# Tuning a minibinder against a universal stress protein

The target is a nucleotide-binding protein of the universal stress protein (UspA) family from Flavobacteriaceae, and the binder is a helical miniprotein of 93 residues. All structures and outcomes here are computed rather than measured, so every verdict on binding is a prediction from a modeled interface.

Target sequence: MPKHILLPTDFSDNALSAAIYTLKLYKEEQCTFHFLHSSKLHTSSMSSMSNKLARVLAEKARKELDELKAKVERDYANEKHTFEVILSTNDLHSLIEVVVEKENIDLIVIGTKGETKAKEILFGSNTVNIIKQVKNCPILVIPNKYDFVKPEQIAFPTDFNRIYGDELLPLKQLADLNSSKIRIVHINNEDDISESQKQNLALLEMSLEHYDYGFNWMPNYDRKAKAIQDFIEDFKINILVMVNYKHSFIENIIKEPIITNISFHPTVPFLVIPQN

Starting binder: DEEDEEFIEEAEEILEEFVKANAKELKKGASSKEEARKAYKKFKKLYEEAARALIKLLKKTKDEETRDRLFKILKKLHKLMKKIRKEFKEKIN

The two are predicted to dock like this:
Amino acid sequence: MPKHILLPTDFSDNALSAAIYTLKLYKEEQCTFHFLHSSKLHTSSMSSMSNKLARVLAEKARKELDELKAKVERDYANEKHTFEVILSTNDLHSLIEVVVEKENIDLIVIGTKGETKAKEILFGSNTVNIIKQVKNCPILVIPNKYDFVKPEQIAFPTDFNRIYGDELLPLKQLADLNSSKIRIVHINNEDDISESQKQNLALLEMSLEHYDYGFNWMPNYDRKAKAIQDFIEDFKINILVMVNYKHSFIENIIKEPIITNISFHPTVPFLVIPQN
Amino acid sequence: DEEDEEFIEEAEEILEEFVKANAKELKKGASSKEEARKAYKKFKKLYEEAARALIKLLKKTKDEETRDRLFKILKKLHKLMKKIRKEFKEKIN
């Protein structure tokens, strides 16, 4: 059965770069790619001028979507890939939720670094809102202008406080694409984990038994974002994977970016898995 | 404590069904390497389903003693699947 991948776009070079990365990542997989655009017009007026502006913007968006589809069909032709377009006047978040359910979307892929640098974390406001609100689909965030590199190494940070079940499926599927090594990363010494955490670690090992995986223990919990970024560089990580659960590292970063004053901007694609 | 014992009974039933399925396939036998591969693929899928179900029970469990018992049942399932995998490798080599 083909995978269904949702590619929200604002027609920026960043959005195109994220789409191209995804086409290359799934080169050997049968996929349907859904380019999605929200042309919602924010106006407080119901005047005929507002209606005319809305029609003009929708017409332009339709044309740009058709051109994007034609471009990828021409430049990235693949017998395993089919392309669809979705245009709506609904707001982006609501549109994504509806489409994920209706089209049985397996993955959402979005670009980063279209945001204002003075007011934003690594992720733009749309990206943060999608991560906060979409709970039924994994989200892959692609760095600005990231050239495709075959993902040989995947980092999976965990505190071992949770039992992982079906949440690991997106990680496993990602590793299957290129027979990637999974690097399990824990901030703290191995000797400092509880008996409950040891059981959860054993469960993780059982689940990853058929995968190439290893453990990396990192000190310095108070600087978790920096430690993760250093790990990515030192171990040449190609993709970062985290599960977004209540009170997790990623939830704290997304919900309260100003409070933490933490500069978290991964230089590699970042897969955010919703909690089951 | 009645809820906790229900979780244990369900977990033991999951393990028992896996053991029964394995015993049934052993009685049928495999006359070729292709039949052995098909049987192993079936058990791999059955193992994945059983392990998923046991993990869901572990996630529901709040009592530490019950969690330890469920964890032991899952380890038994895992150990049995490793034994099946080893036997399969011997048949195709």

The site has a greasy helical patch around Leu203 and Met206, with Gln199, Ala202 and Ser207 alongside. Nearby lie a loop carrying Ile163 and Gly165, the charged Asp166 and Lys172, and another loop with Glu209 and His210. The binder meets it with its second and third helices. Every residue numbered above 93 below is the target's, and the rest are the binder's.

Each step applies a set of mutations to the incumbent, the best design so far.

## Step 1: K59N, R67N, R85K

Lys59 rests against Ile163 and forms a salt bridge with Glu167, while Arg67 only grazes Ile163, Gln199 and Asn200. Arg85 pairs with Glu209 and both packs against and hydrogen-bonds to His210.

This variant is predicted to bind far worse and is dropped. It has no reliable pose to inspect, but asparagine lacks lysine's reach and charge, and lysine offers fewer hydrogen bonds than arginine, so both ends of the interface may suffer.

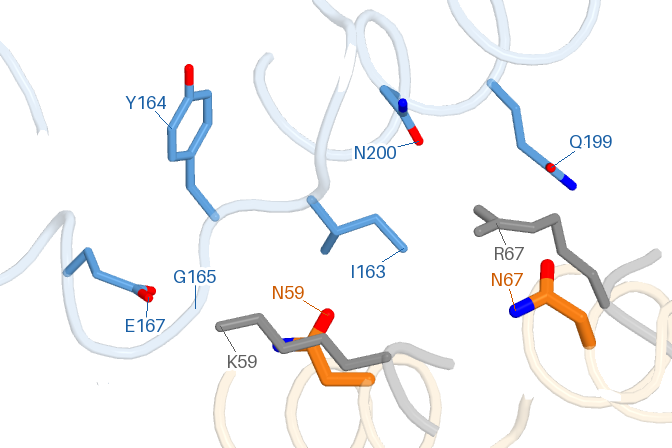
K59N and R67N near Ile163, Glu167 and Gln199, with old side chains in gray, new ones in orange and target residues in blue. Dashes in these pictures mark polar contacts in a single prediction; the text counts only contacts that most of the models share.

## Step 2: I55A, R67V, F71T

Ile55 brushes the loop from Ile163 to Gly165, and Arg67 is similarly peripheral. Phe71 covers Ala202, Leu203 and Met206.

The mutations likely leave the binder much weaker than the incumbent, which stays. The model cannot place the variant with confidence. A small, polar threonine probably leaves the greasy patch exposed, though the other two changes could contribute.

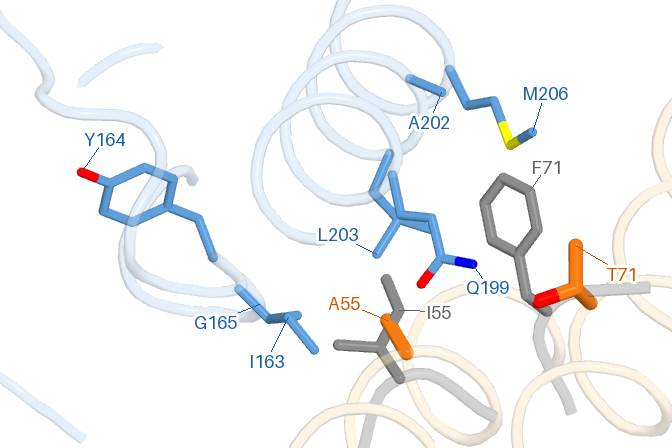
F71T and I55A, overlaid on the incumbent's pose, near Ile163, Ala202, Leu203 and Met206.

## Step 3: R52N, I55T, L58N

Arg52 lies against Asp166 and forms a salt bridge with it, Ile55 skims the Ile163 loop, and Leu58 contacts Leu203.

The prediction is essentially no change in affinity, so the incumbent stands. Asn52 hydrogen-bonds to Asp166, while Thr55 and Asn58 make only glancing contact. Leu74 loses Leu203 and Arg85 loses His210, but Lys44 reaches His210, and Tyr47 meets Glu209 and hydrogen-bonds to the Met206 backbone. These gains may offset the losses.

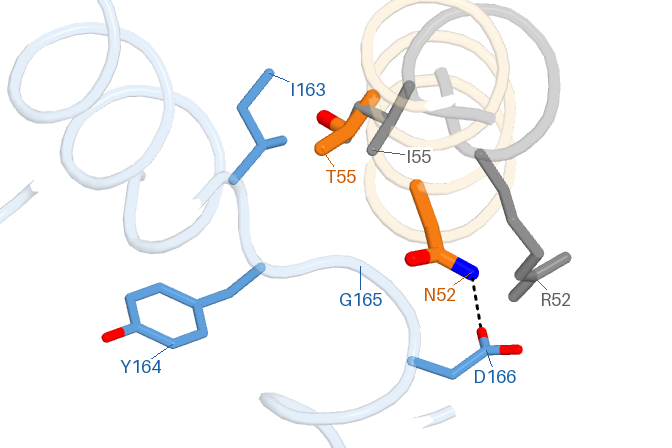
I55T and R52N beside the target stretch from Ile163 to Asp166.

## Step 4: D68E, K75Y, K82R

Asp68 hydrogen-bonds to Gln199, Lys75 leans on Met206, and Lys82 just reaches Glu209.

Following these mutations, the modeled complex shows impaired binding, and the variant is set aside. Glu68 and Tyr75 keep their predecessors' partners. Arg82 gains packing and a salt bridge with Glu209, but Arg85 loses its own bridge there. The arginines may compete for one carboxylate, although that swap does not clearly explain the decline.

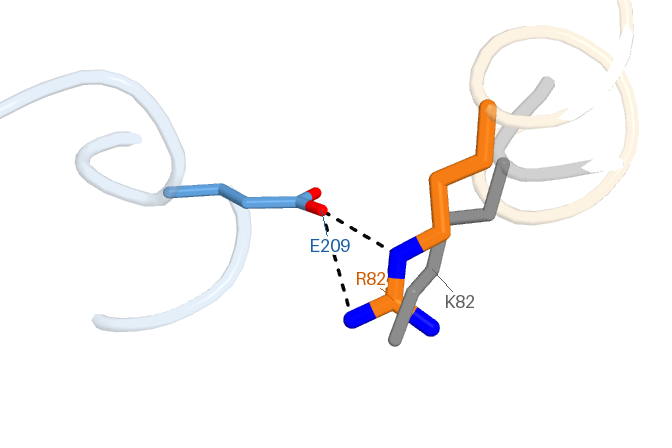
K82R next to the target's Glu209.

## Step 5: L58R, F71L, R85K

Leu58 and Phe71 share Leu203, with Phe71 also covering Ala202 and Met206. Arg85 holds Glu209 and His210.

Predicted target engagement falls far below the incumbent's, and nothing is kept. No trustworthy pose emerges. Putting arginine's charge against Leu203 is a plausible cost, but its effect cannot be separated from the changes at 71 and 85.

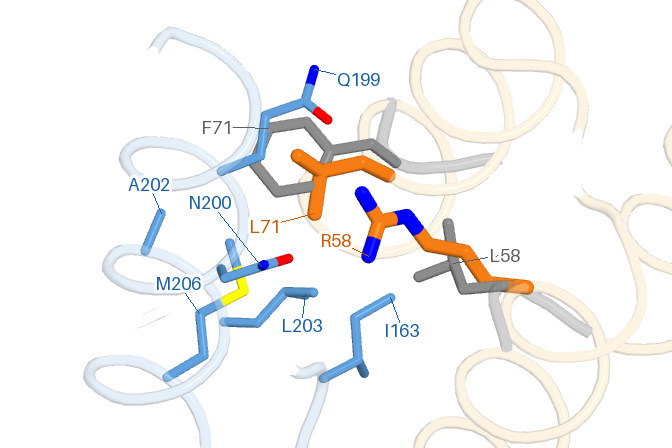
F71L and L58R, overlaid on the incumbent's pose, near Ile163, Ala202, Leu203 and Met206.

## Step 6: K59N, R67D, H78F

Lys59 contacts Ile163 and Glu167, and Arg67 sits at the rim. His78 lies against Met206 while hydrogen-bonding to Glu209.

Under these mutations, computed affinity drops sharply, and the starting design remains the incumbent. The pose is again uncertain. Phenylalanine cannot supply histidine's hydrogen bond, and K59N has now appeared in two large losses, though never alone.

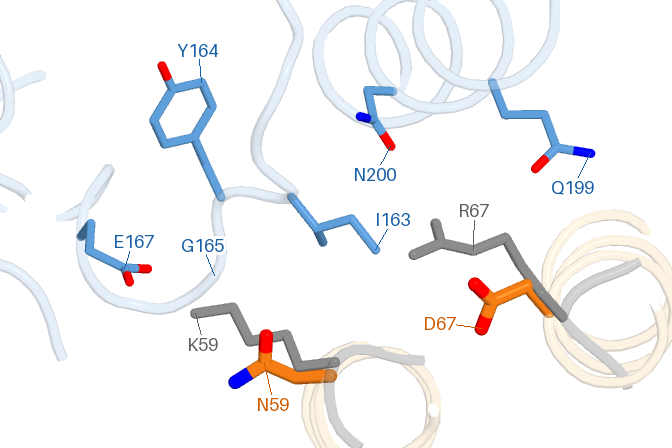
K59N and R67D, overlaid on the incumbent's pose, near Ile163, Glu167 and Gln199.

## Step 7: R52M, K59M, F71L

Arg52 and Lys59 form salt bridges with Asp166 and Glu167, and Lys59 also touches Ile163. Phe71 sits on the greasy patch.

Here the prediction is better binding, and all three mutations pass into a new incumbent. Met52 packs against Gly165 and Asp166, Met59 against Ile163 and Gly165, and Leu71 against Gln199. The Lys44 and Tyr47 contacts from step 3 reappear. Meanwhile Asp68 loses its hydrogen bond to Gln199, Arg85 loses its bond to His210, and Leu74 leaves Leu203.

Both salt bridges are evidently dispensable in this combination. Glycine has no side chain to shield the backbone, so flexible nonpolar residues may settle well around Gly165.

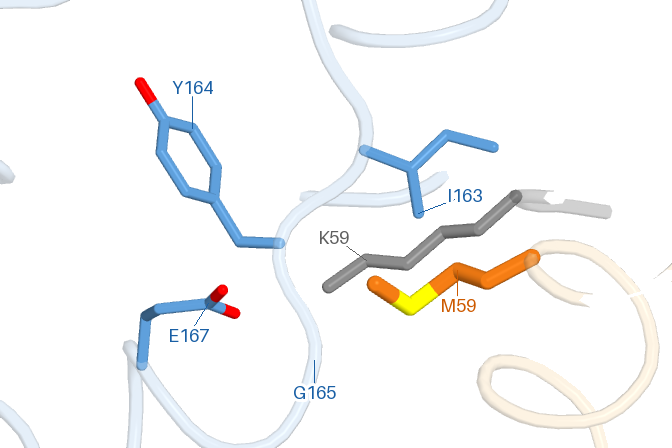
K59M beside Ile163, Tyr164, Gly165 and Glu167.

## Step 8: M52W, K56I, L71W

Met52 lies over Gly165 and Asp166, Lys56 forms a salt bridge with Asp166, and Leu71 contacts Gln199.

This set is expected to make the binder far less potent, so it is discarded. Without a dependable pose the cause is open. The rigid tryptophans may be too bulky, and isoleucine removes a charge partner for Asp166.

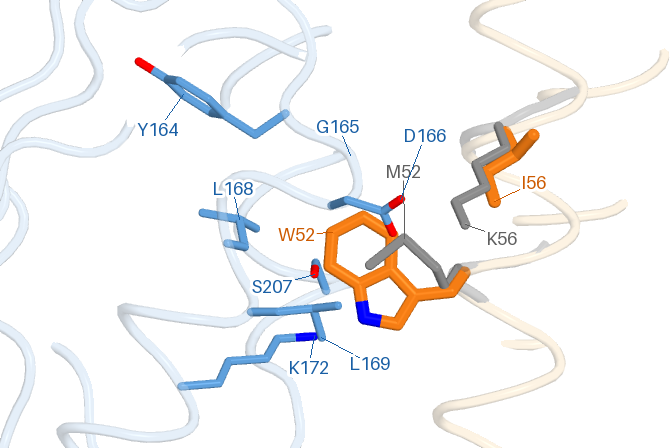
M52W and K56I, overlaid on the incumbent's pose, near Gly165, Asp166, Leu169 and Lys172.

## Step 9: M59L, L74W, K75F

Met59 contacts Ile163 and Gly165, while Leu74 and Lys75 both rest on Met206.

The predicted outcome is a large loss of affinity, leaving the incumbent in place. The model finds no convincing arrangement. Neighboring aromatic rings could crowd Met206, and branched leucine may fit the loop less well than methionine.

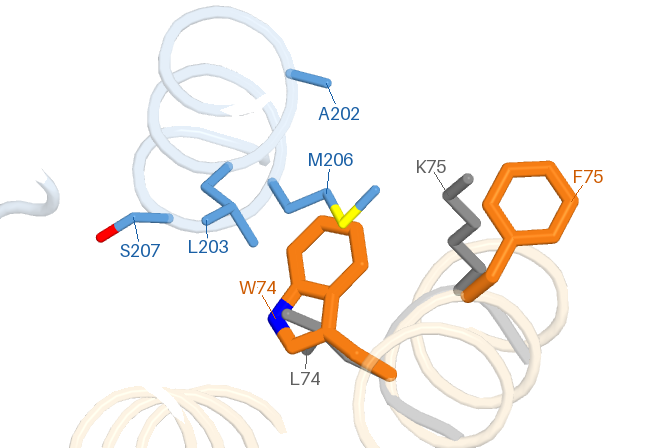
L74W and K75F, overlaid on the incumbent's pose, near Ala202, Leu203, Met206 and Ser207.

## Step 10: A51L, L71F

Ala51 has no lasting contact with the target, and Leu71 sits against Gln199.

With this pair, the modeled complex shows improved binding and becomes the incumbent. Leu51 reaches Met206 and Ser207, and the restored Phe71 spans Gln199, Leu203 and Met206. Leu58 picks up Ile163, while Met59 loses Gly165 and Lys75 eases away from Met206.

Leucine probably fills space that alanine leaves empty, and the ring covers more of the greasy patch. Either or both could drive the gain.

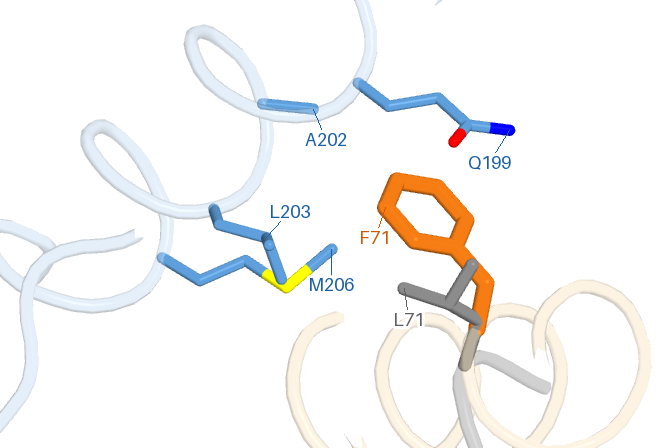
L71F against Gln199, Ala202, Leu203 and Met206.

## Step 11: M52I, I55V, L58W

Met52 covers Gly165 and Asp166, Ile55 skims the Ile163 loop and Ser207, and Leu58 lies between Ile163 and Leu203.

Relative to the incumbent, predicted engagement is greatly reduced, and the variant is rejected. Yet Val55 packs on Ile163, Trp58 adds Gln199, Glu48 packs against Leu169 and Lys172, and Phe71 gains Ala202. Ile52 trades Gly165 for Leu169. The contacts do not explain the loss, and they show that touching more of the target need not mean fitting it better.

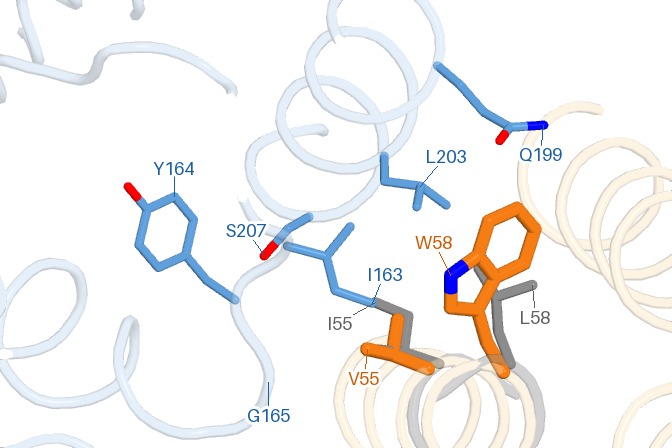
L58W and I55V near Ile163, Gln199, Leu203 and Ser207.

## Step 12: R67F, L74H, K75R

Arg67 grazes Ile163, Leu74 rests on Met206, and Lys75 now only brushes Met206.

Computed affinity goes down steeply, so the incumbent holds. Phe67 contacts Ile163, His74 shifts to Leu203, and Arg75 lies on Met206. However, Phe71 loses Met206 and Glu48 loses its salt bridge with Lys172. Polar histidine may suit this greasy patch poorly and disturb the packing around it.

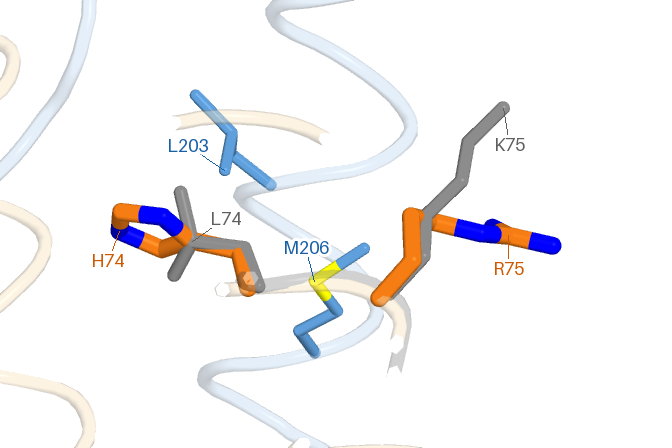
L74H and K75R beside Leu203 and Met206.

## Step 13: F7M, A36I, L74M

Phe7, in the first helix, and Ala36, in the second, make no regular contact with the target. Leu74 touches Met206.

This variant is predicted to bind about as well as the incumbent and is not adopted. Met7 and Ile36 stay off the interface, Met74 contacts both Leu203 and Met206, and Glu48 gains His210. Position 74 seems to tolerate another flexible hydrophobic residue of similar size.

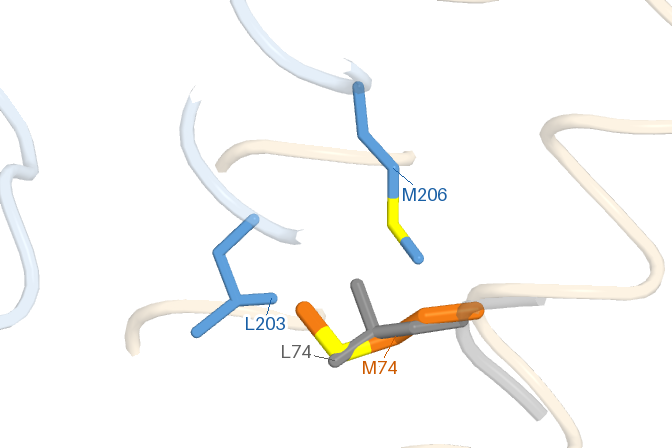
L74M beside Leu203 and Met206.

## Step 14: E48S, R67K

Glu48 forms a salt bridge with Lys172, and Arg67 lightly touches Ile163.

The pair is expected to leave the binder about equally potent, and the incumbent is unchanged. Ser48 only grazes His210, and Lys67 has no steady partner. The bridge disappears at little apparent cost, perhaps because water already satisfies exposed charges well.

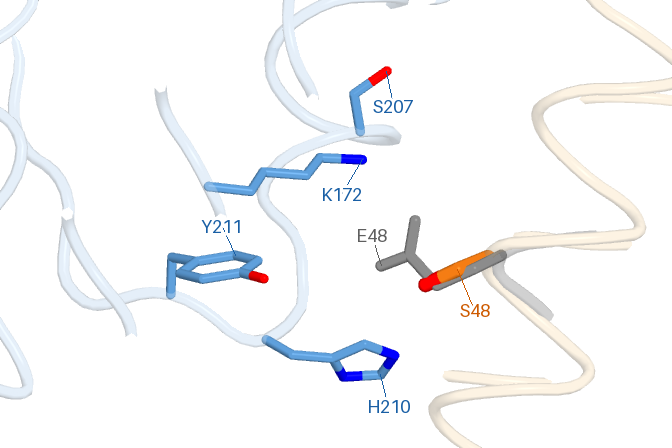
E48S near Lys172, Ser207, His210 and Tyr211.

## Step 15: E48D, M52L, K75E

Glu48 pairs with Lys172, Met52 covers Gly165 and Asp166, and Lys75 is at the fringe of Met206.

The prediction is a gain of affinity, and all three mutations are kept. Asp48 retains the Lys172 bridge while also packing against and hydrogen-bonding to His210. Leu52 and Glu75 keep much the same contacts as before. Tyr47 gains packing on Met206, Lys82 on Glu209 and Arg85 on His210, while Leu58 loses Ile163.

The shorter acid may be better placed to serve both partners, though no variant tests it alone.

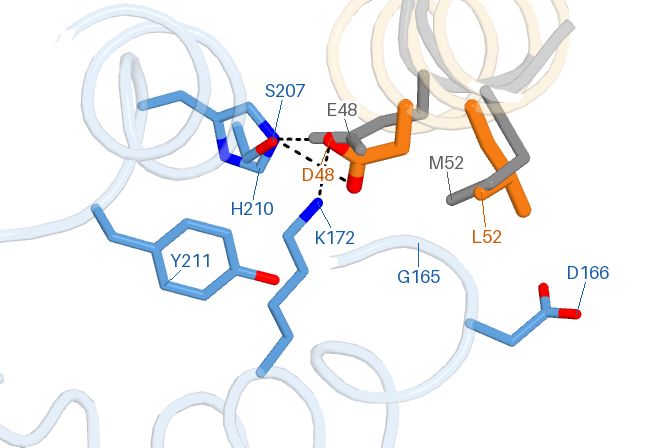
E48D and M52L near Gly165, Asp166, Lys172 and His210.

## The resulting design

The step 15 variant is the best overall, with a confidently modeled interface and far better predicted binding than the start. It carries E48D, A51L, R52L, K59M and K75E, with position 71 back to phenylalanine.

Final binder: DEEDEEFIEEAEEILEEFVKANAKELKKGASSKEEARKAYKKFKKLYDEALLALIKLLMKTKDEETRDRLFKILEKLHKLMKKIRKEFKEKIN

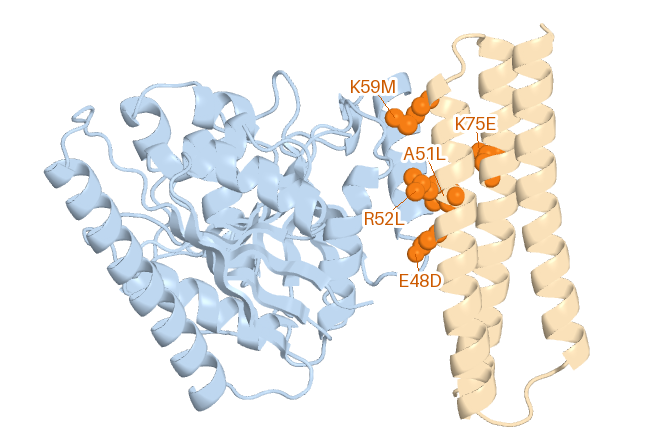
The final complex, with the target in pale blue, the binder in pale orange and side chains that differ from the start as orange spheres.

## What this target wants

The predictions favor a hydrophobic center built around the target's Met206 and Leu203. Leu51, Leu58, Phe71 and Leu74 provide it, with methionine an acceptable alternative at 74. Along the stretch from Ile163 to Asp166, they favor methionine at 59 and leucine or methionine at 52, while Lys56 supplies the charge for Asp166.

Toward Glu209 and His210, the favored side chains combine packing with polar bonds. Tyr47 hydrogen-bonds to the Met206 backbone, His78 and Arg85 engage Glu209, and Asp48 links His210 with Lys172. Lys44, Met81 and Lys82 add packing around them.

Tryptophan at 52, 58, 71 or 74 appears only in variants predicted to bind far worse. The same holds for asparagine at 59, lysine at 85, and a polar residue at 71 or 74. All were tested alongside other mutations, so these are cautions rather than isolated effects. Overall, the predictions favor filling gaps with medium-sized hydrophobic side chains while preserving the hydrogen bonds around Glu209 and His210.